Researcher: Which surface of the target does this binder cover?

Modeller: A patch formed by a strand, a short helix and neighbouring loops on methylated-DNA--[protein]-cysteine S-methyltransferase from Rhizobium sp. MHM7A. The structures and binding effects are all predictions, and experiments might disagree.

Researcher: The target sequence is: MRKPPMPITYHIQKTGQVTYLAKKQDDRWIAIDVRLSTVDALGPLRVGVPLIADLDIHTIDPTGLIEATDATPFQKSVWTAITQIKPGETVSYAVLAAQVGRPRAFRAVANACGANRYAGVIPCHRVVGSDGKLGGYRWGPPTKAILLAAEKLSPR

The starting minibinder, 66 residues long, is: MSEAAKRFESLVKELKNVIKSDLEKAADIFFEIAKILSGMSPDERDKYIGEFASALRKLQEVAKSQ

The two are predicted to dock like this:
């Protein structure tokens, strides 16, 4: 008997102006994406794979998720530091670099932010430029702006 | 027919009515349908899984054509 493929399920949460879509495989979160529209969130779904409307990203333990992710120690240190940034607050790339013990590693920190696979759970949208500019975001700068604006109005 | 099943069928009808004119509303209705299915028993859910899959496929087809 051949070993069956690892089971995949999709989990979705519509909250505020964004929709989160999370992919679960083998009882582990492997990706969490965020989109501005429900149409865009539903586009990548494979028909026939279960979709469950039970996602609540605030219930997902970021520490366990980071530990389980195949990533460099530097990436994990950056992500761990990001988890400490509260809703409604931001930290600059420069401050984050200092916090992880590499104060001149500005570009490396930005790259680690971009490697984040877990929208919202590791809140890299809260990392911005020291000049007041927004910076990049894996799920697009407009989504980053909306998340930050929503958090300033209703810190969670 | 359960209250969940009645609501499911009503939302599928509404989704079909709006899908060509307001794709984002149709997708929001689909999300509500997904919530209803998530709350059904497995036996009841099995009766509607085909319509659910068809609605998703149709949404994706319309989205691609834009």
């Amino acid at each position: 008997m051949r070993k069956p493929p690892m089971p995949i399920t999709y989990h979705i949460q519509k909250t505020g102006q964004v929709t989160y879509l999370a992919k679960k495989q083998d009882d582990r979160w492997i990706a969490i994406d965020v989109r501005l529209s429900t149409v865009d969130a539903l586009g990548p779904l494979r028909v026939g794979v279960p979709l469950i409307a039970d996602l609540d990203i605030h219930t997902i333990d970021p520490t366990g998720l980071i530990e389980a992710t195949d990533a460099t120690p530097f990436q994990k240190s950056v992500w761990t530091a990001i988890t400490q940034i509260k809703p409604g607050e931001t930290v600059s790339y420069a401050v984050l670099a200092a916090q992880v013990g590499r104060p001149r590693a500005f570009r490396a920190v930005a790259n680690a932010c971009g490697a984040n696979r877990y929208a919202g759970v590791i809140p890299c949208h809260r990392v911005v430029g020291s000049d007041g500019k927004l910076g990049g975001y894996r799920w697009g700068p407009p989504t980053k702006a909306i998340l930050l604006a929503a958090e300033k109005l209703s810190p969670r | 027919m359960s209250e969940a099943a009645k609501r499911f069928e009503s939302l599928v009808k509404e989704l079909k009515n709006v899908i060509k004119s307001d794709l984002e509303k149709a997708a929001d209705i689909f999300f509500e349908i997904a919530k209803i299915l998530s709350g059904m028993s497995p036996d009841e859910r099995d009766k509607y899984i085909g319509e659910f899959a068809s609605a998703l496929r149709k949404l994706q087809e319309v989205a691609k054509s834009q």

Each variant is built on the best design so far, the template, and compared with it. How does binding shift with D to E at position 28? The binder's D28 forms a salt bridge with target K14 and a hydrogen bond with target T38.

Modeller: Predicted binding shifts downward, and no reliable pose emerges. The charge is unchanged, so the extra length probably misplaces the carboxylate.

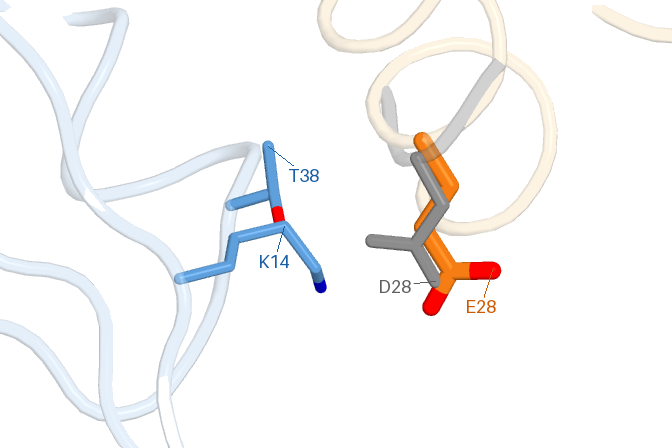
D to E at position 28 beside target K14 and T38, with the old side chain gray, the new one orange and target residues blue. Each close-up shows one of several predicted models, with close polar atoms joined by dashes; the description keeps to bonds found in a majority of the models.

Researcher: Would F to N at position 31 strengthen the grip? The ring rests against target I12, Q13, K14 and A53.

Modeller: No, the modelled grip weakens greatly, and the binder's placement becomes uncertain. Small, polar asparagine likely cannot replace that hydrophobic cover.

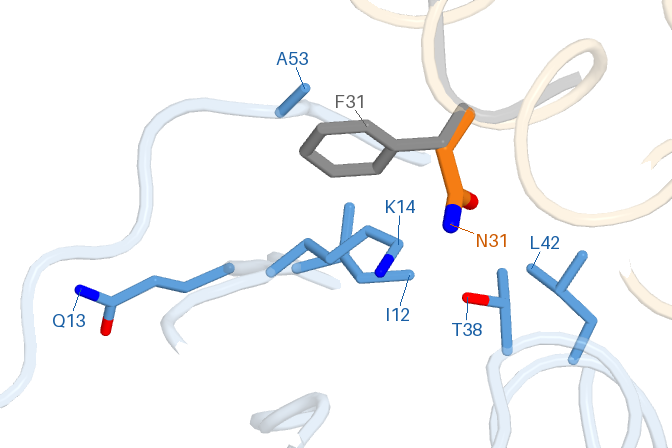
F to N at position 31, overlaid on the template's pose, near target I12, Q13, K14 and A53.

Researcher: Binder A27 sits against target T38 and V39. Is A to R at position 27 worth it?

Modeller: Probably not; binding is predicted to fall. There is no dependable pose, but arginine may be too large for the space.

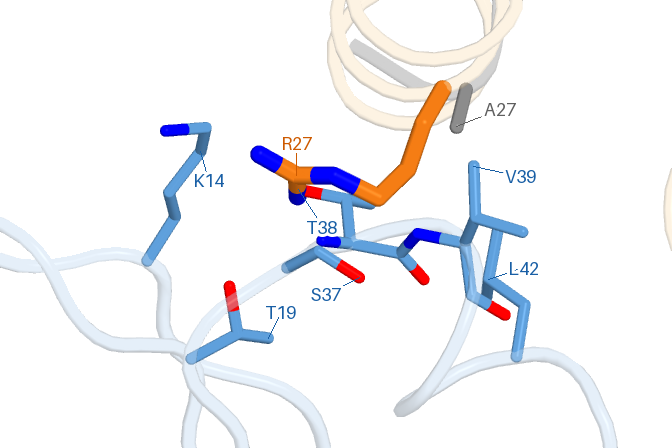
A to R at position 27, overlaid on the template's pose, near target T38 and V39.

Researcher: Is A to L at position 27, facing those same residues, a gain-of-affinity swap?

Modeller: No, computed affinity drops sharply, again without a settled pose. Charged and hydrophobic replacements both lose, suggesting that size is the constraint.

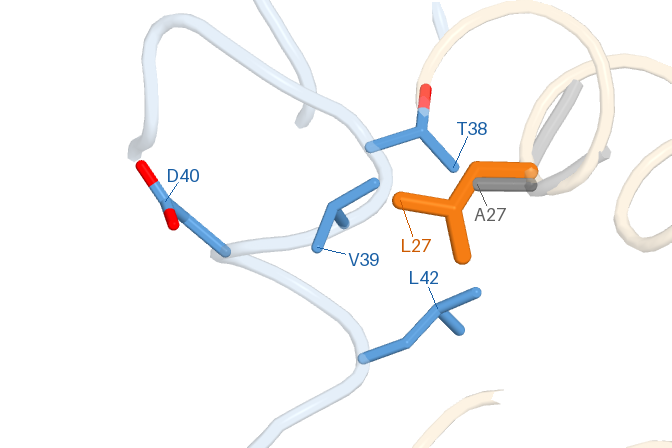
A to L at position 27, overlaid on the template's pose, near target T38, V39 and L42.

Researcher: Does binding improve on the template with F to Y at position 31 plus F to K at position 52? The first ring meets target I12, Q13, K14 and A53, the second target L51.

Modeller: Yes, predicted binding improves greatly, and this becomes the template. Binder Y31 keeps the strand contacts, though not A53, and hydrogen-bonds to the backbone of target K14. Binder K52 bonds to the backbone of target L51. Either bond may help, but the swaps come together, so neither takes the credit.

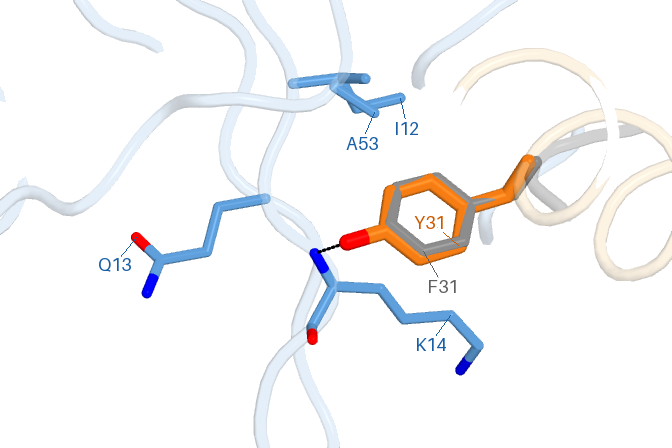
F to Y at position 31, with target I12, Q13, K14 and A53.

Researcher: Would E to F at position 24 be a step backward? The glutamate lies against target S37 and V39, hydrogen-bonding to S37 and the backbone of T38.

Modeller: Yes, modelled binding worsens severely, with no trustworthy pose. A phenyl ring cannot make those hydrogen bonds, and its bulk may add to the cost.

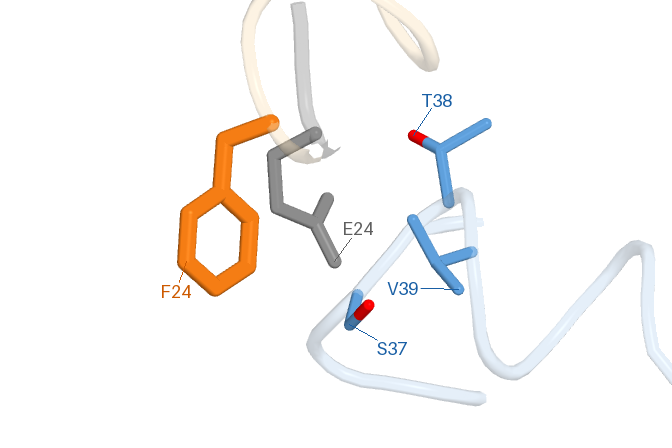
E to F at position 24, overlaid on the template's pose, near target S37, T38 and V39.

Researcher: How does binding shift, if at all, with Y to L at position 31? The tyrosine covers target I12, Q13 and K14 and bonds to the K14 backbone.

Modeller: It hardly shifts in the prediction, so tyrosine stays. Leucine contacts target I12 and T38, while binder S38 loses its bond to target A53. Since leucine serves and asparagine does not, hydrophobic bulk seems more important here than the tyrosine's hydrogen bond.

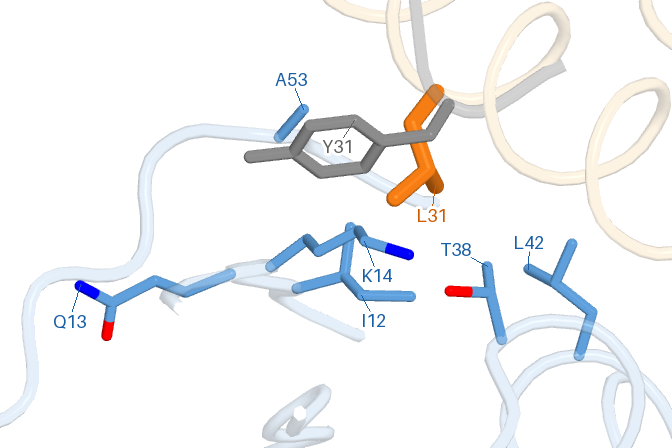
Y to L at position 31, with target I12, Q13, K14 and T38.

Researcher: Binder L56 touches target V47. Would L to F at position 56 strengthen the grip?

Modeller: No, the expected grip weakens. The ring reaches target L42, L45 and V47, but binder F30 loses contact with L42, and binder Q60 loses its bonds to the backbone of target L42 and G43. The larger residue apparently displaces useful neighbours.

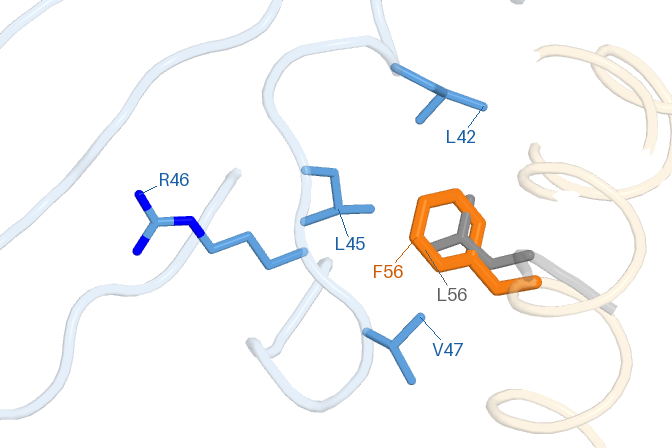
L to F at position 56, with target L42, L45 and V47.

Researcher: Consider E to D at position 24 with R to K at position 45. The glutamate holds target S37, T38 and V39; the arginine has no lasting target contact. Worth it?

Modeller: Probably not; a fall in binding is predicted. Aspartate only grazes target S37 and V39, lysine finds no steady partner, and binder L56 loses target V47. Aspartate looks too short for the hydrogen bonds, though its effect is not isolated.

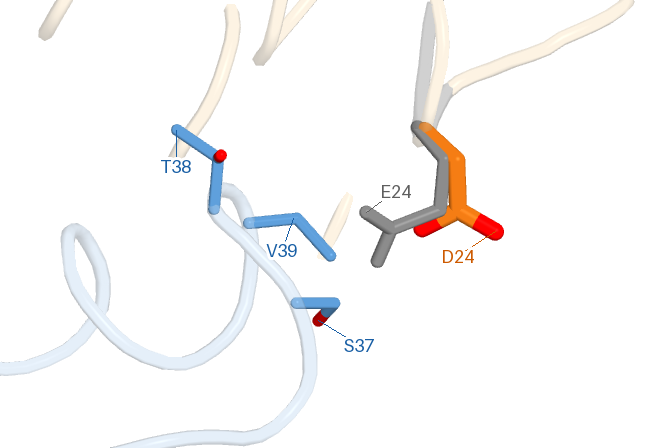
E to D at position 24, with target S37, T38 and V39.

Researcher: Is there an affinity gain from F to I at position 30 plus S to H at position 38? The phenylalanine lies on target L42 and L51, and the serine bonds to the backbone of target A53.

Modeller: No, predicted affinity falls steeply. Isoleucine scarcely reaches either leucine, and histidine trades the bond for contact with target I52 and D54. Binder L23, L56 and Q60 also lose their links to target V39, V47 and G43, respectively. Either swap could be unseating the binder.

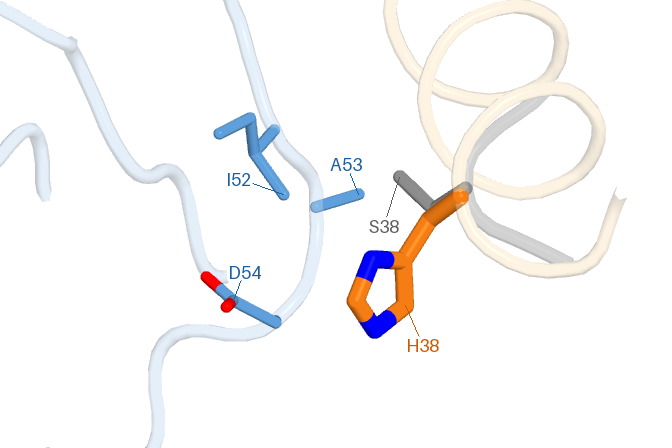
S to H at position 38, with target I52, A53 and D54.

Researcher: Against the template, does A to K at position 34 with L to A at position 59 improve binding? The old residues just brush target A53 and L42, respectively.

Modeller: No, computed binding declines greatly, and the pose is unresolved. Lysine may crowd the interface, or losing leucine may loosen the binder's fold; such light contacts do not settle it.

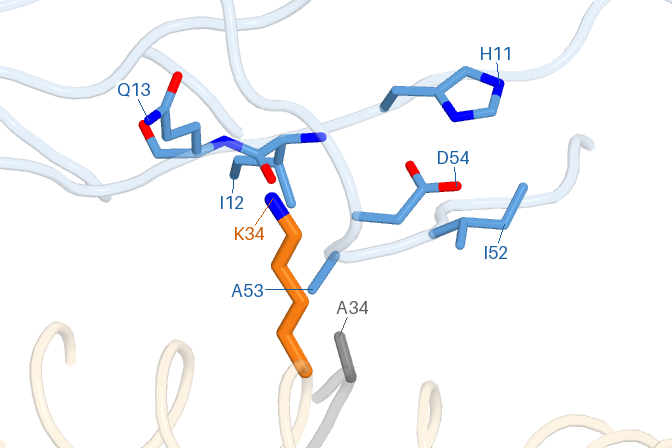
A to K at position 34, overlaid on the template's pose, near target I12, I52 and A53.

Researcher: Would E to S at position 24 be a step backward? This is again the glutamate engaging target S37, T38 and V39.

Modeller: Yes, predicted binding worsens. Serine makes no stable contact with the target. As with aspartate, polarity without reach seems insufficient.

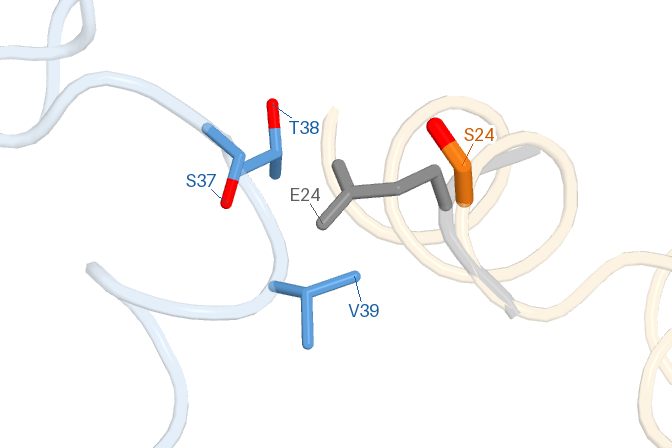
E to S at position 24, with target S37, T38 and V39.

Researcher: Binder L23 leans on target V39. How does binding shift with L to K at position 23?

Modeller: Far downward, in the prediction. Lysine only skims that valine, and binder E24 loses its packing against target S37 and its bond to the T38 backbone. The leucine's hydrophobic contact probably helps hold its neighbour in place.

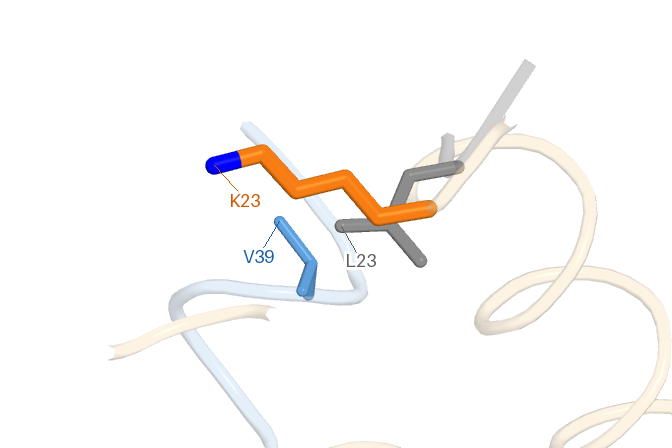
L to K at position 23, with target V39.

Researcher: Would D to Q at position 28 plus K to E at position 35 strengthen the grip? The aspartate pairs with target K14 and T38, and the lysine rests on target A53.

Modeller: No, the modelled grip weakens, and the binder adopts a different pose. Glutamine bonds to the backbone of target G132 and L134 and touches K133, while glutamate forms a salt bridge with target K152. Losing the original salt bridge may release the binder from its site, though both swaps could contribute.

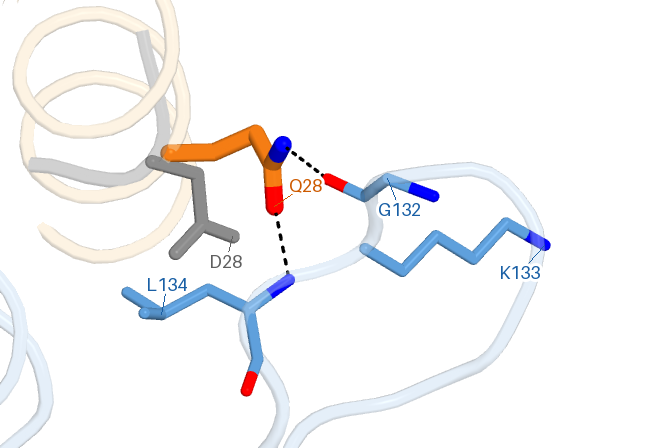
D to Q at position 28, with the template overlaid on the new pose, near target G132, K133 and L134.

Researcher: The binder's own A53 makes only faint contact with target V47. Is A to N at position 53 worth it?

Modeller: Probably, yes. A gain in binding is predicted, and this becomes the template. Asparagine settles against target V47, and that fuller contact seems to outweigh the loss of binder K52's bond to target L51.

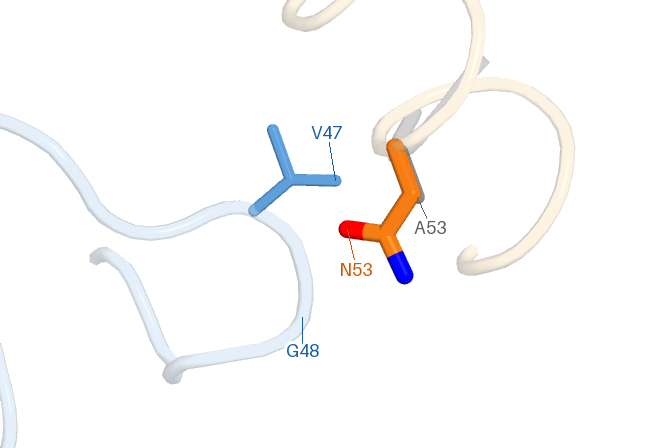
A to N at position 53, with target V47 and G48.

Researcher: Is S to T at position 38 a gain-of-affinity swap? The serine hydrogen-bonds to the backbone of target A53.

Modeller: Yes, computed affinity improves, and the swap joins the template. Threonine keeps the bond and adds packing against target I52 and A53. Its methyl group likely fills spare room while the hydroxyl preserves what the histidine variant loses.

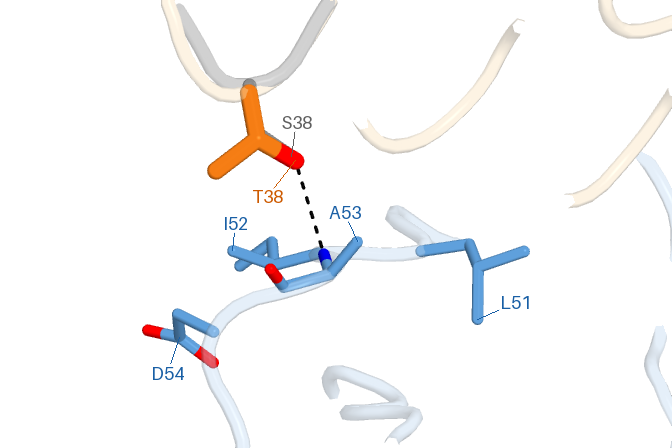
S to T at position 38, with target I52 and A53.

Researcher: Compared with this template, does A to F at position 34 improve binding? The alanine lightly touches target L51 and A53.

Modeller: No, predicted binding declines sharply. The ring meets target L51, but binder F30 loses that contact, binder Y31 loses target Q13, and binder T38 loses target I52. Crowding is the likely cause, which would fit the lysine variant too.

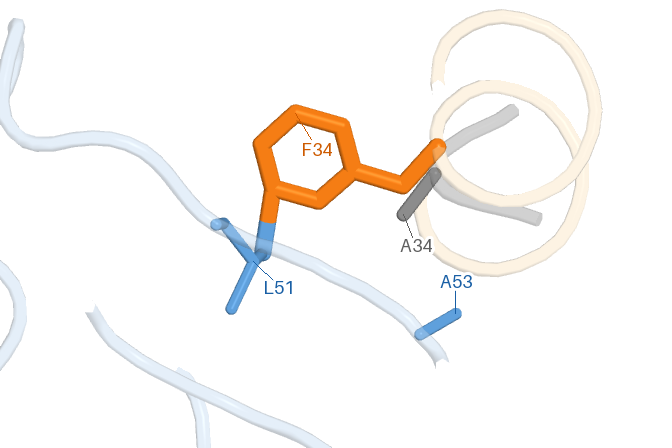
A to F at position 34, with target L51 and A53.

Researcher: Would N to A at position 53 be a step backward? The asparagine sits against target V47.

Modeller: Yes, expected binding worsens, so asparagine stays. Alanine again hardly reaches the valine, supporting the idea that this contact matters.

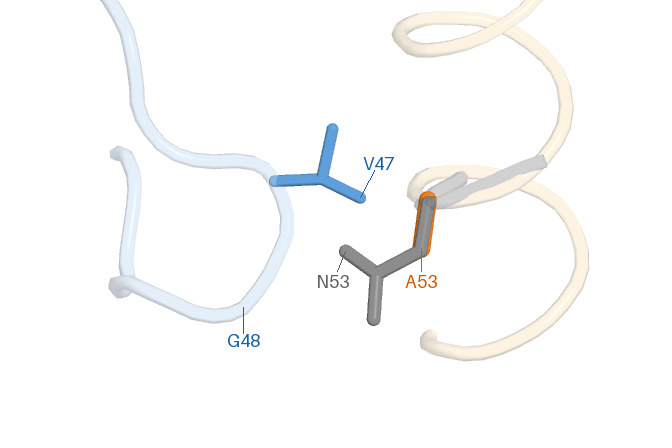
N to A at position 53, with target V47 and G48.

Researcher: Binder R57 also lies against target V47. How does binding shift with R to L at position 57?

Modeller: Predicted binding stays about level, and the template keeps arginine. Leucine touches the same valine, so nonpolar contact probably matters more than charge here.

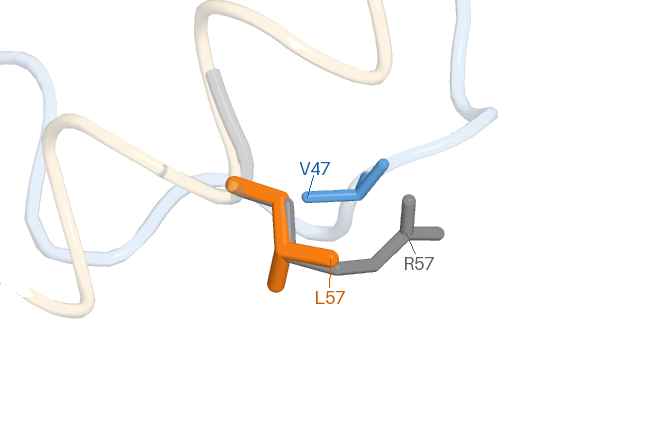
R to L at position 57, with target V47.

Researcher: Which design is best overall?

Modeller: The one carrying F to Y at position 31, S to T at position 38, F to K at position 52 and A to N at position 53. It has a confidently modelled interface and is predicted to bind far better than the start.

Its sequence is: MSEAAKRFESLVKELKNVIKSDLEKAADIFYEIAKILTGMSPDERDKYIGEKNSALRKLQEVAKSQ

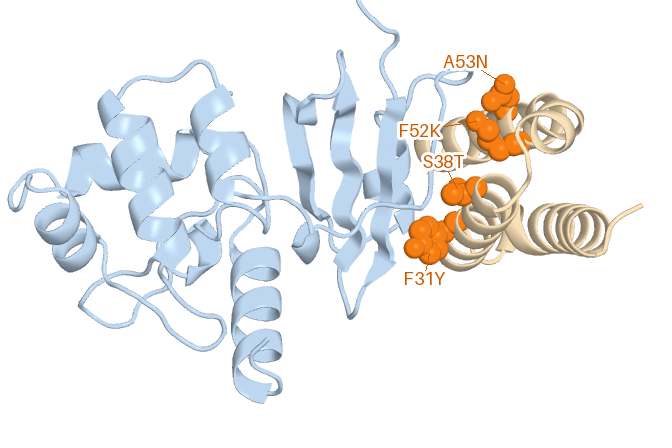
The final complex, with the target pale blue, the binder pale orange and side chains that differ from the start as orange spheres.

Researcher: What does this target want from a binder?

Modeller: On the binder's second helix, the predictions favor acids of the right length: E24 for target S37 and T38, and D28 for target K14 and T38. They favor hydrophobic cover from L23 on target V39, tyrosine or leucine at position 31 on target I12, and probably F30 on target L42 and L51. Positions 27 and 34 do best as alanine, and threonine at position 38 combines packing with a bond to the target's backbone.

On the third helix, they favor N53, L56 and arginine or leucine at position 57 around target V47, with Q60 free to bond to the backbone of target L42, G43 and L45. They argue against resizing the acids, making positions 23 or 31 strongly polar, and adding bulk at positions 27, 34 or 56, where a new contact can cost existing ones.